User: How can a small protein grip a site that combines an exposed, greasy strand with arginine-rich loops? It has to satisfy backbone hydrogen bonds, cover hydrophobic side chains and accommodate positive charge. The target is the copper chaperone PCu(A)C from Amycolatopsis.

Target sequence: MRVRRTVLMLAAFLVPVAGCGPSRGDGNAGTLGTSAEIGEVKLRNVYVERPDDGAHRPGDSARVAFTVVSSENADDRLTAVTTGHAREVRINWDQHCDGTAEPVTALPLRNGGVPGPADRAVTGHLPYHLTLVGFTREVLAGTTVPLTFTFARAGTVTVDAMVQPRDPSDAPGAYACGATPL

Starting minibinder: SQLYLFVYNRDINLWEPIPVNENGKVSDENFEKLYEVVLDITKDKERAKEIFEEMREDIEEYL

The two are predicted to dock like this:
């Protein structure tokens, strides 16, 4: 018997009057809503963690998951992420692979992505994430937060990050810090 | 209102809202975009195909 690994939920969103697409800026129009592309850089799977009770409230903080990849010959750096929905966006990276991600001023892209353990592709849980610090407004589950990513070479692109309406897994997954078990 | 299907795949921790068209289906174009996302995350063509085909089968059964 096959174990299903996919969770599905159907929802309708009201389209805002502004009518902005899922990806904005000079990036690749027509990507899926949690994806964007600019130059050689691709953003995938950009979402804000589920609020405990349906909303993040002013002053709250939240984790943002994202995957960033690039061409192997196109080194770059993520230098900033901003949003009008929070006072600050921190970039966190477990650079030394000790199990704890710390704030960094930039996230390097080398050899097609963020340097680190190759097994991130196996689990989908990554040694880097954002923290949105101090929401400036109420943000409901199932809505979006526009996040503007600035890359030193590729430029600036905005992604409408989906706020998880429900979390099929409430615990952060694990990532391995090497190809070889301890 | 735009109808979305929220898809979570636990094998790669992928969380993706996918537009659903007027016929209650996901377009071939958006399935192609989903495959590209899965490929970029996995960086492994064979694994990406297996995950994507499971996701598409599950989506089409649901809708």
């Amino acid at each position: 018997m096959r174990v299903r690994r996919t969770v599905l939920m159907l929802a309708a969103f009201l389209v805002p009057v502004a009518g902005c697409g899922p990806s904005r800026g000079d990036g690749n129009a027509g990507t899926l809503g949690t994806s964007a592309e600019i130059g050689e850089v691709k953003l995938r799977n950009v979402y804000v963690e589920r609020p405990d009770d349906g909303a993040h409230r002013p002053g709250d903080s939240a984790r943002v998951a994202f995957t960033v990849v690039s061409s192997e010959n196109a080194d770059d750096r993520l230098t900033a992420v901003t949003t009008g929905h929070a006072r600050e966006v921190r970039i966190n990276w477990d650079q030394h692979c000790d199990g704890t991600a710390e704030p960094v001023t930039a996230l390097p892209l080398r050899n097609g992505g963020v340097p680190g353990p190759a097994d991130r592709a196996v689990t989908g849980h990554l040694p880097y994430h954002l923290t949105l610090v101090g929401f400036t407004r109420e943000v409901l589950a199932g809505t979006t937060v526009p996040l503007t990513f600035t890359f030193a070479r590729a430029g600036t692109v905005t992604v409408d990050a989906m706020v998880q309406p429900r979390d099929p897994s409430d615990a952060p997954g694990a990532y391995a810090c090497g190809a070889t078990p301890l | 209102s735009q109808l979305y299907l929220f898809v979570y795949n636990r094998d790669i921790n992928l969380w993706e809202p996918i537009p659903v068209n007027e016929n209650g289906k996901v377009s071939d174009e958006n399935f192609e975009k989903l495959y590209e996302v899965v490929l970029d995350i996995t960086k492994d063509k064979e694994r990406a195909k297996e995950i994507f085909e499971e996701m598409r089968e599950d989506i089409e059964e649901y809708l």

Reply: Every structure and effect on binding here is a computed estimate, presumably reasonable but not measured. The binder's first strand pairs with the target's hydrophobic strand, its second lies against target Thr34, Asn45 and Tyr47, and its helices bring acidic groups to the arginines. Each round starts from the parent sequence, the best design so far.

User: What would you anticipate from Lys33Gln+Lys43Leu in the binder?

Reply: Essentially no change in predicted binding. Gln33 hydrogen-bonds to the target backbone at Leu32 instead of Gly30, while Leu43 gives up the lysine's contacts with target Val69 and Gly112. Neither lysine seems essential, and the parent sequence stays.

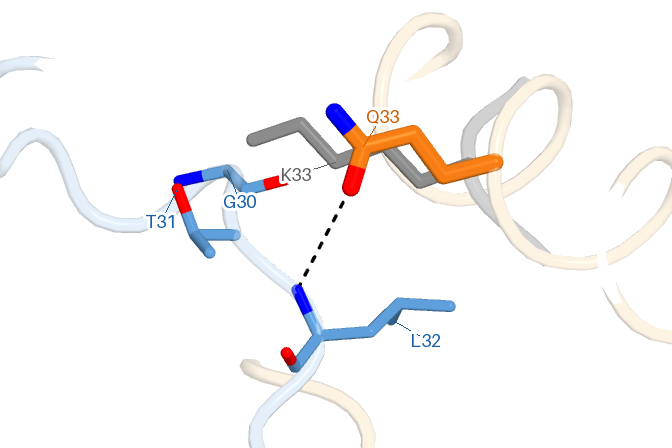
Lys33Gln beside target Gly30, Thr31 and Leu32, with the old side chain gray, the new one orange and target residues blue. Here and below, any dashes link polar atoms that lie close in one sampled model; a bond that most other predictions lack is treated as absent in the text.

User: Up, down or flat: how does Phe6Leu+Asp40Gln affect binding?

Reply: Sharply down, as predicted by the model. Leu6 keeps the strand pairing but no longer reaches target Phe13. Neutral Gln40 replaces salt bridges to target Lys42 and Arg44 with packing and a hydrogen bond. Either loss could be responsible.

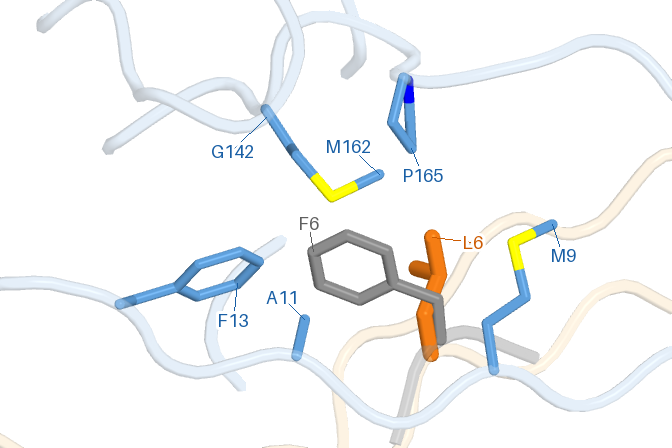
Phe6Leu among target Met9, Phe13, Met162 and Pro165.

User: With Leu14Gln, does the binder hold on any differently?

Reply: Yes, its predicted hold is far weaker. Leu14, on the second strand, rests against target Asn45, whereas the glutamine variant cannot be placed reliably. A nonpolar side chain may help seat this strand.

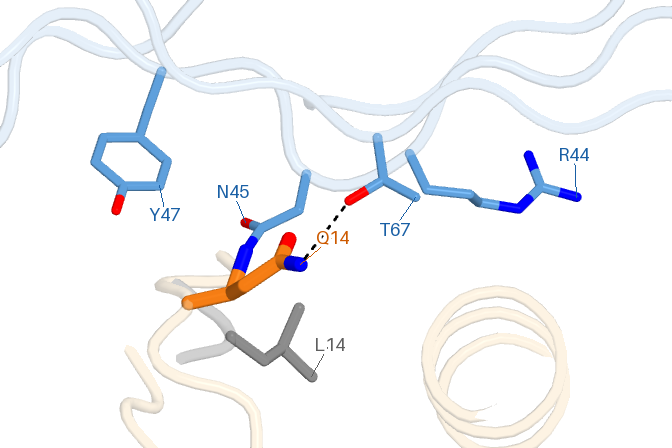
Leu14Gln near target Arg44, Asn45 and Tyr47.

User: What should I expect from Asn30Leu?

Reply: About the same computed binding. This first-helix side chain shifts from target Leu32 to Gly30 and Thr31, apparently an even trade, and the substitution is not kept.

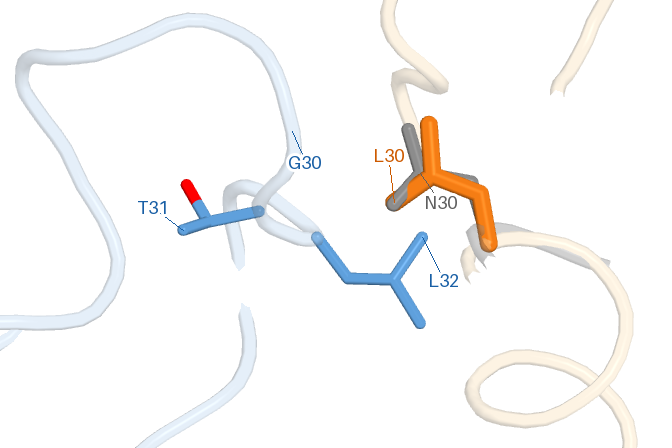
Asn30Leu beside target Gly30, Thr31 and Leu32.

User: Does binding go up, down or stay flat with Asp11Leu+Leu34Arg?

Reply: Far down in the prediction, with no dependable bound arrangement. In the parent sequence, Asp11 forms a salt bridge with target Arg5 and Leu34 touches target Leu32. Removing an acid and adding an arginine plausibly suits this positive site poorly, but their effects cannot be separated.

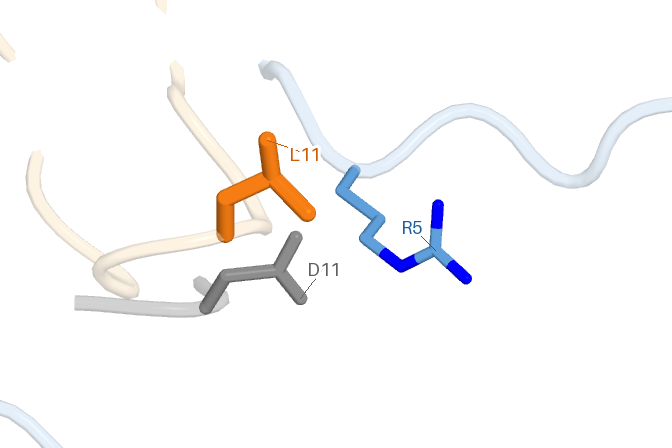
Asp11Leu near target Arg5, with the variant overlaid on the earlier design's pose.

User: Does swapping in Pro17Leu+Pro19Ile alter the grip?

Reply: Yes, the modelled grip is much poorer, and the binder's placement becomes uncertain. Pro17 lies against target Thr34 and Met162, while Pro19 only grazes target Leu32. The bulkier replacements may fit badly or reshape the second strand.

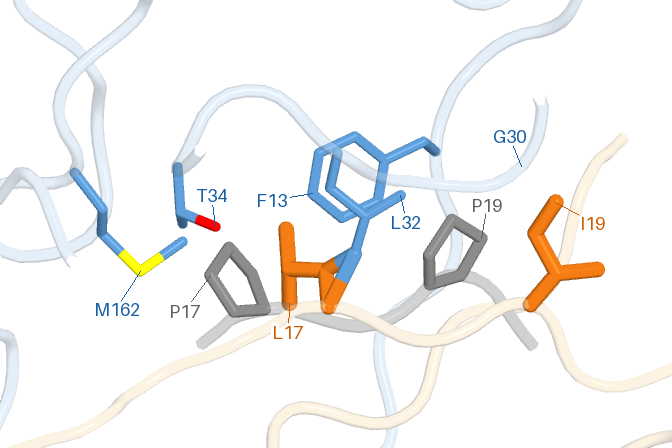
Pro17Leu+Pro19Ile with target Leu32, Thr34 and Met162.

User: What outcome would Val37Leu+Leu63Tyr bring?

Reply: A predicted decline. Leu37 touches target Arg44 as valine does, and Tyr63 loses a marginal contact with target Leu10. Elsewhere, binder Glu54 loses salt bridges to target Arg2 and Arg5, and binder Arg10 nears that same Arg5, so poorer charge pairing may contribute.

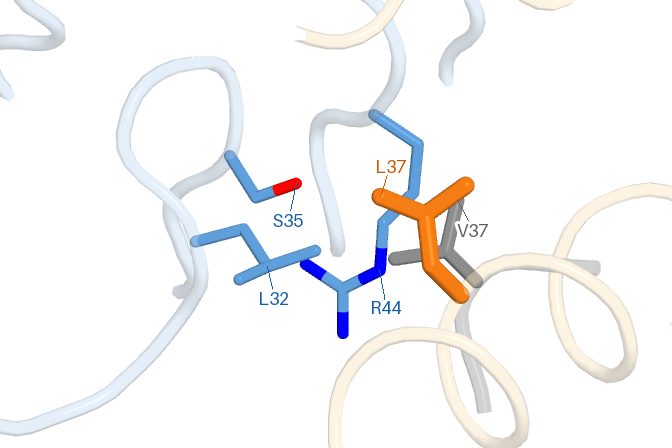
Val37Leu near target Leu32, Ser35 and Arg44.

User: Up, down or flat for Arg10Val?

Reply: Flat, by prediction, so arginine stays. Either loop residue lies against target Arg5 and hydrogen-bonds to it backbone to backbone, which probably makes the side chain secondary.

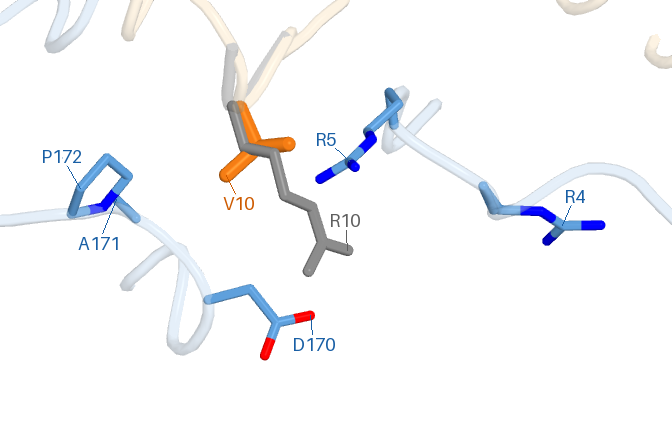
Arg10Val beside target Arg4 and Arg5.

User: Would Leu5Phe+Lys33Ile change how the binder holds on?

Reply: Yes, it is expected to hold less well. Leu5 nestles against target Leu8 and Leu10, but phenylalanine finds no lasting contact. Ile33 retains target Leu32 while losing the hydrogen bond to Gly30. Lost strand packing is a plausible cause, though neither substitution is tested alone.

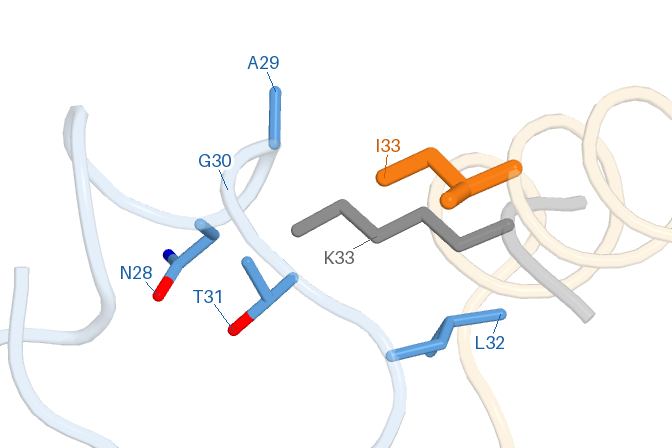
Lys33Ile beside target Gly30, Thr31 and Leu32.

User: What would you anticipate for Glu16His?

Reply: An improvement in predicted binding, and this becomes the parent sequence. Glu16 touches target Leu32 and hydrogen-bonds to Thr34, whereas histidine merely brushes Thr34. The contacts do not explain the gain.

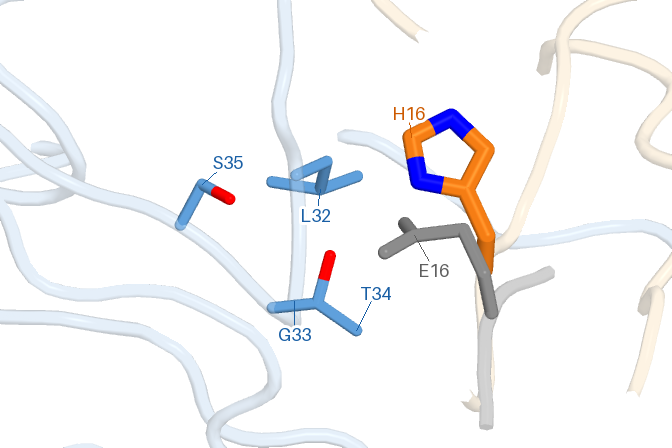
Glu16His along target Leu32, Gly33, Thr34 and Ser35.

User: Which way does Trp15Leu+Asp40Glu move binding?

Reply: Steeply down in the model, leaving no trustworthy placement. In the parent sequence, Trp15 spans target Met9, Tyr47, Gln164 and Pro168, a surface leucine probably cannot cover. Glu40 preserves the charge, but its extra length could disturb the salt bridges to target Lys42 and Arg44.

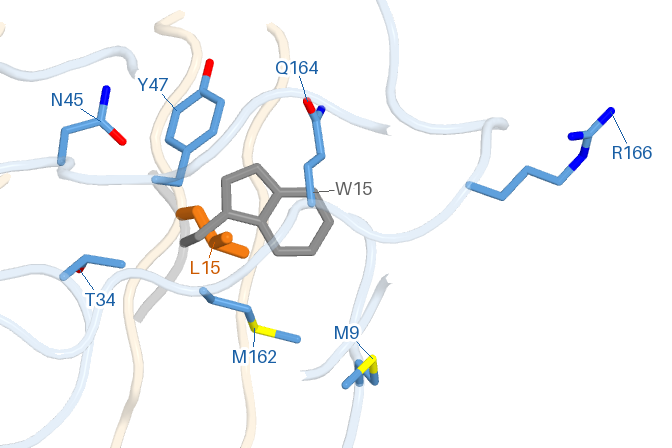
Trp15Leu among target Met9, Asn45, Tyr47 and Gln164.

User: Is the hold any different with Glu50Trp?

Reply: Not really; it is predicted to match the parent sequence, which stays. Neither side chain at this second-helix position engages the target consistently.

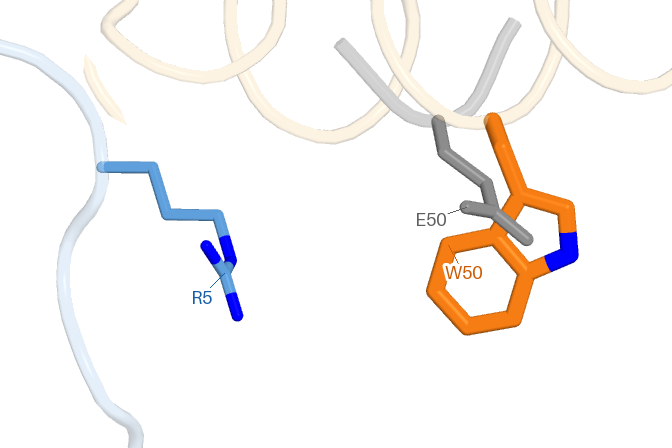
Glu50Trp with target Arg5.

User: What do you expect of Leu3Ile?

Reply: Essentially unchanged computed binding. On the first strand, Leu3 skims target Phe13, while isoleucine settles against target Leu10 and Ala12. Either hydrophobic residue seems adequate, and leucine is retained.

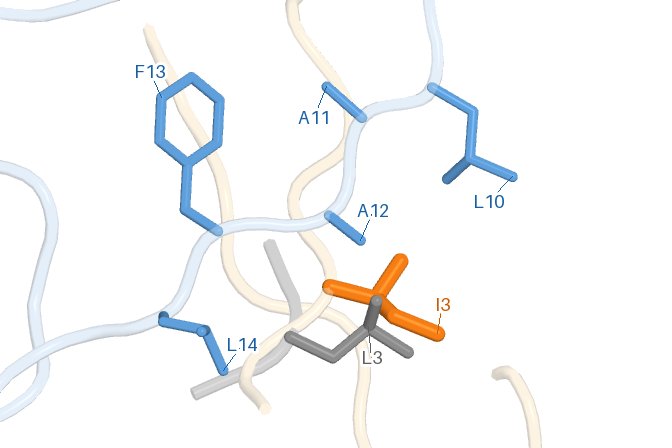
Leu3Ile beside target Leu10, Ala12 and Phe13.

User: Is Asp11Gln up, down or flat?

Reply: Flat in the prediction, and it is not carried forward. Asp11 touches target Arg5, without a salt bridge in this parent sequence, while glutamine lightly meets target Val122 and Thr123. The charge here appears dispensable.

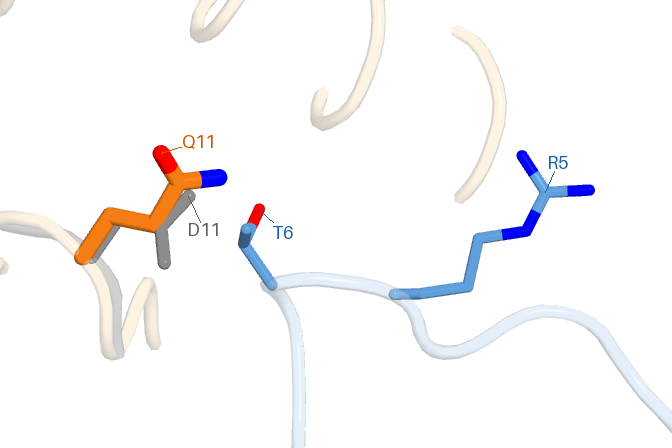
Asp11Gln near target Arg5 and Thr6.

User: If we swap in Phe6Tyr+Asn13His, does the hold change?

Reply: Yes, the modelled hold weakens. Tyr6 keeps target Phe13 and Met162 and gains Met9 and Ala11, but loses Pro165. His13 hydrogen-bonds to target His125 in place of Tyr47. Either a hydroxyl in a greasy patch or the exchanged hydrogen bond might be costly.

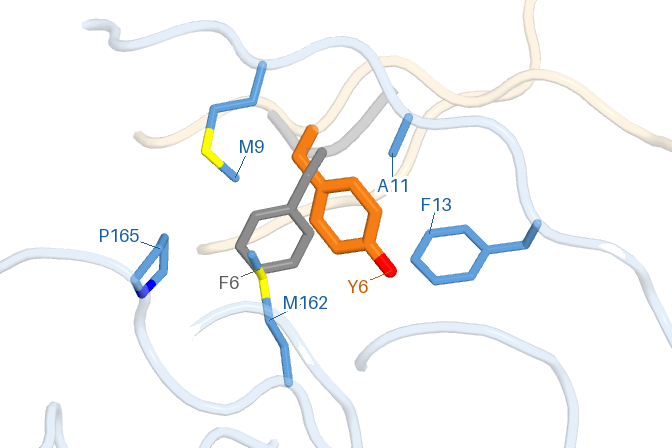
Phe6Tyr among target Met9, Ala11, Phe13, Met162 and Pro165.

User: What outcome would you anticipate from His16Glu+Pro17Thr?

Reply: A predicted improvement, and both substitutions are kept. The restored Glu16 lies along target Leu32 to Thr34 and hydrogen-bonds to Gly33, Thr34 and Ser35. Thr17 gives up proline's contacts with target Thr34 and Met162 but pairs with the backbone of Gly33. Unlike proline, threonine has a backbone NH and favors strands, which may help align this segment. Binder Trp15 also gains a backbone hydrogen bond with target Thr34.

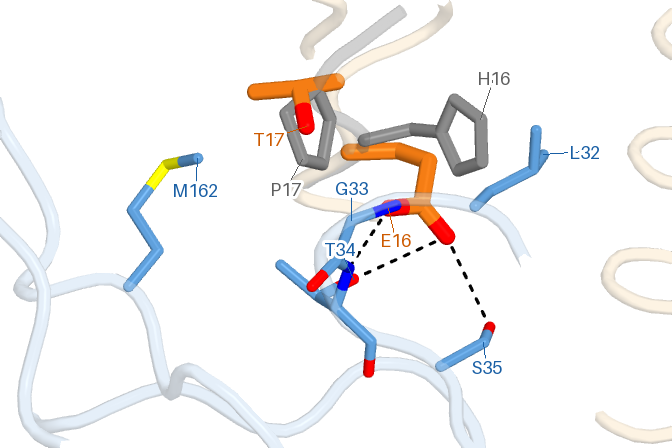
His16Glu+Pro17Thr with target Leu32, Gly33, Thr34, Ser35 and Met162.

User: Which design comes out best overall?

Reply: That one, with a confidently modelled interface and far better predicted binding than the start. Because position 16 returns to glutamate, Pro17Thr is the only net substitution.

Final sequence: SQLYLFVYNRDINLWETIPVNENGKVSDENFEKLYEVVLDITKDKERAKEIFEEMREDIEEYL

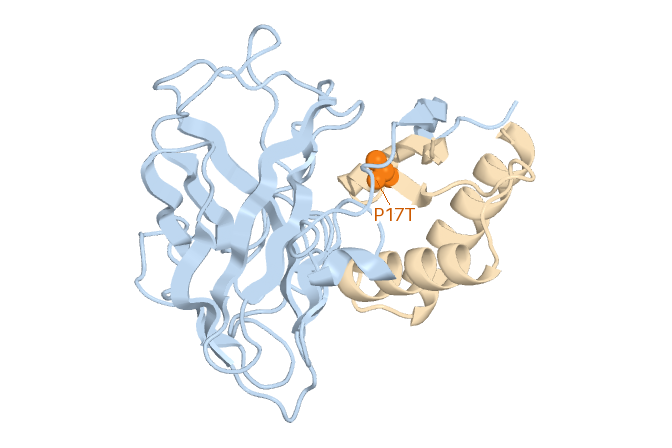
The final complex, with the target pale blue, the binder pale orange and the Pro17Thr side chain as orange spheres.

User: What does this target want from a binder?

Reply: The predictions favor backbone pairing along both binder strands. On the first, they favor Leu5 against target Leu8 and Leu10, and Phe6 against target Met9, Phe13 and Met162. On the second, they favor nonpolar Leu14, a broad aromatic Trp15 and, most clearly, threonine rather than proline at 17, beside a hydrogen-bonding Glu16. Acidic binder residues at 40, 54, 57 and 58 complement the target's arginines, while binder positions 3, 10, 11, 30 and 50 tolerate the single substitutions tried.

The predictions argue against glutamine at 14. Less certainly, since the evidence comes from paired substitutions, they discourage shrinking the aromatics at 6 and 15, enlarging Leu5, replacing Asp40, adding positive charge at 34, or putting bulky aliphatic residues at both 17 and 19.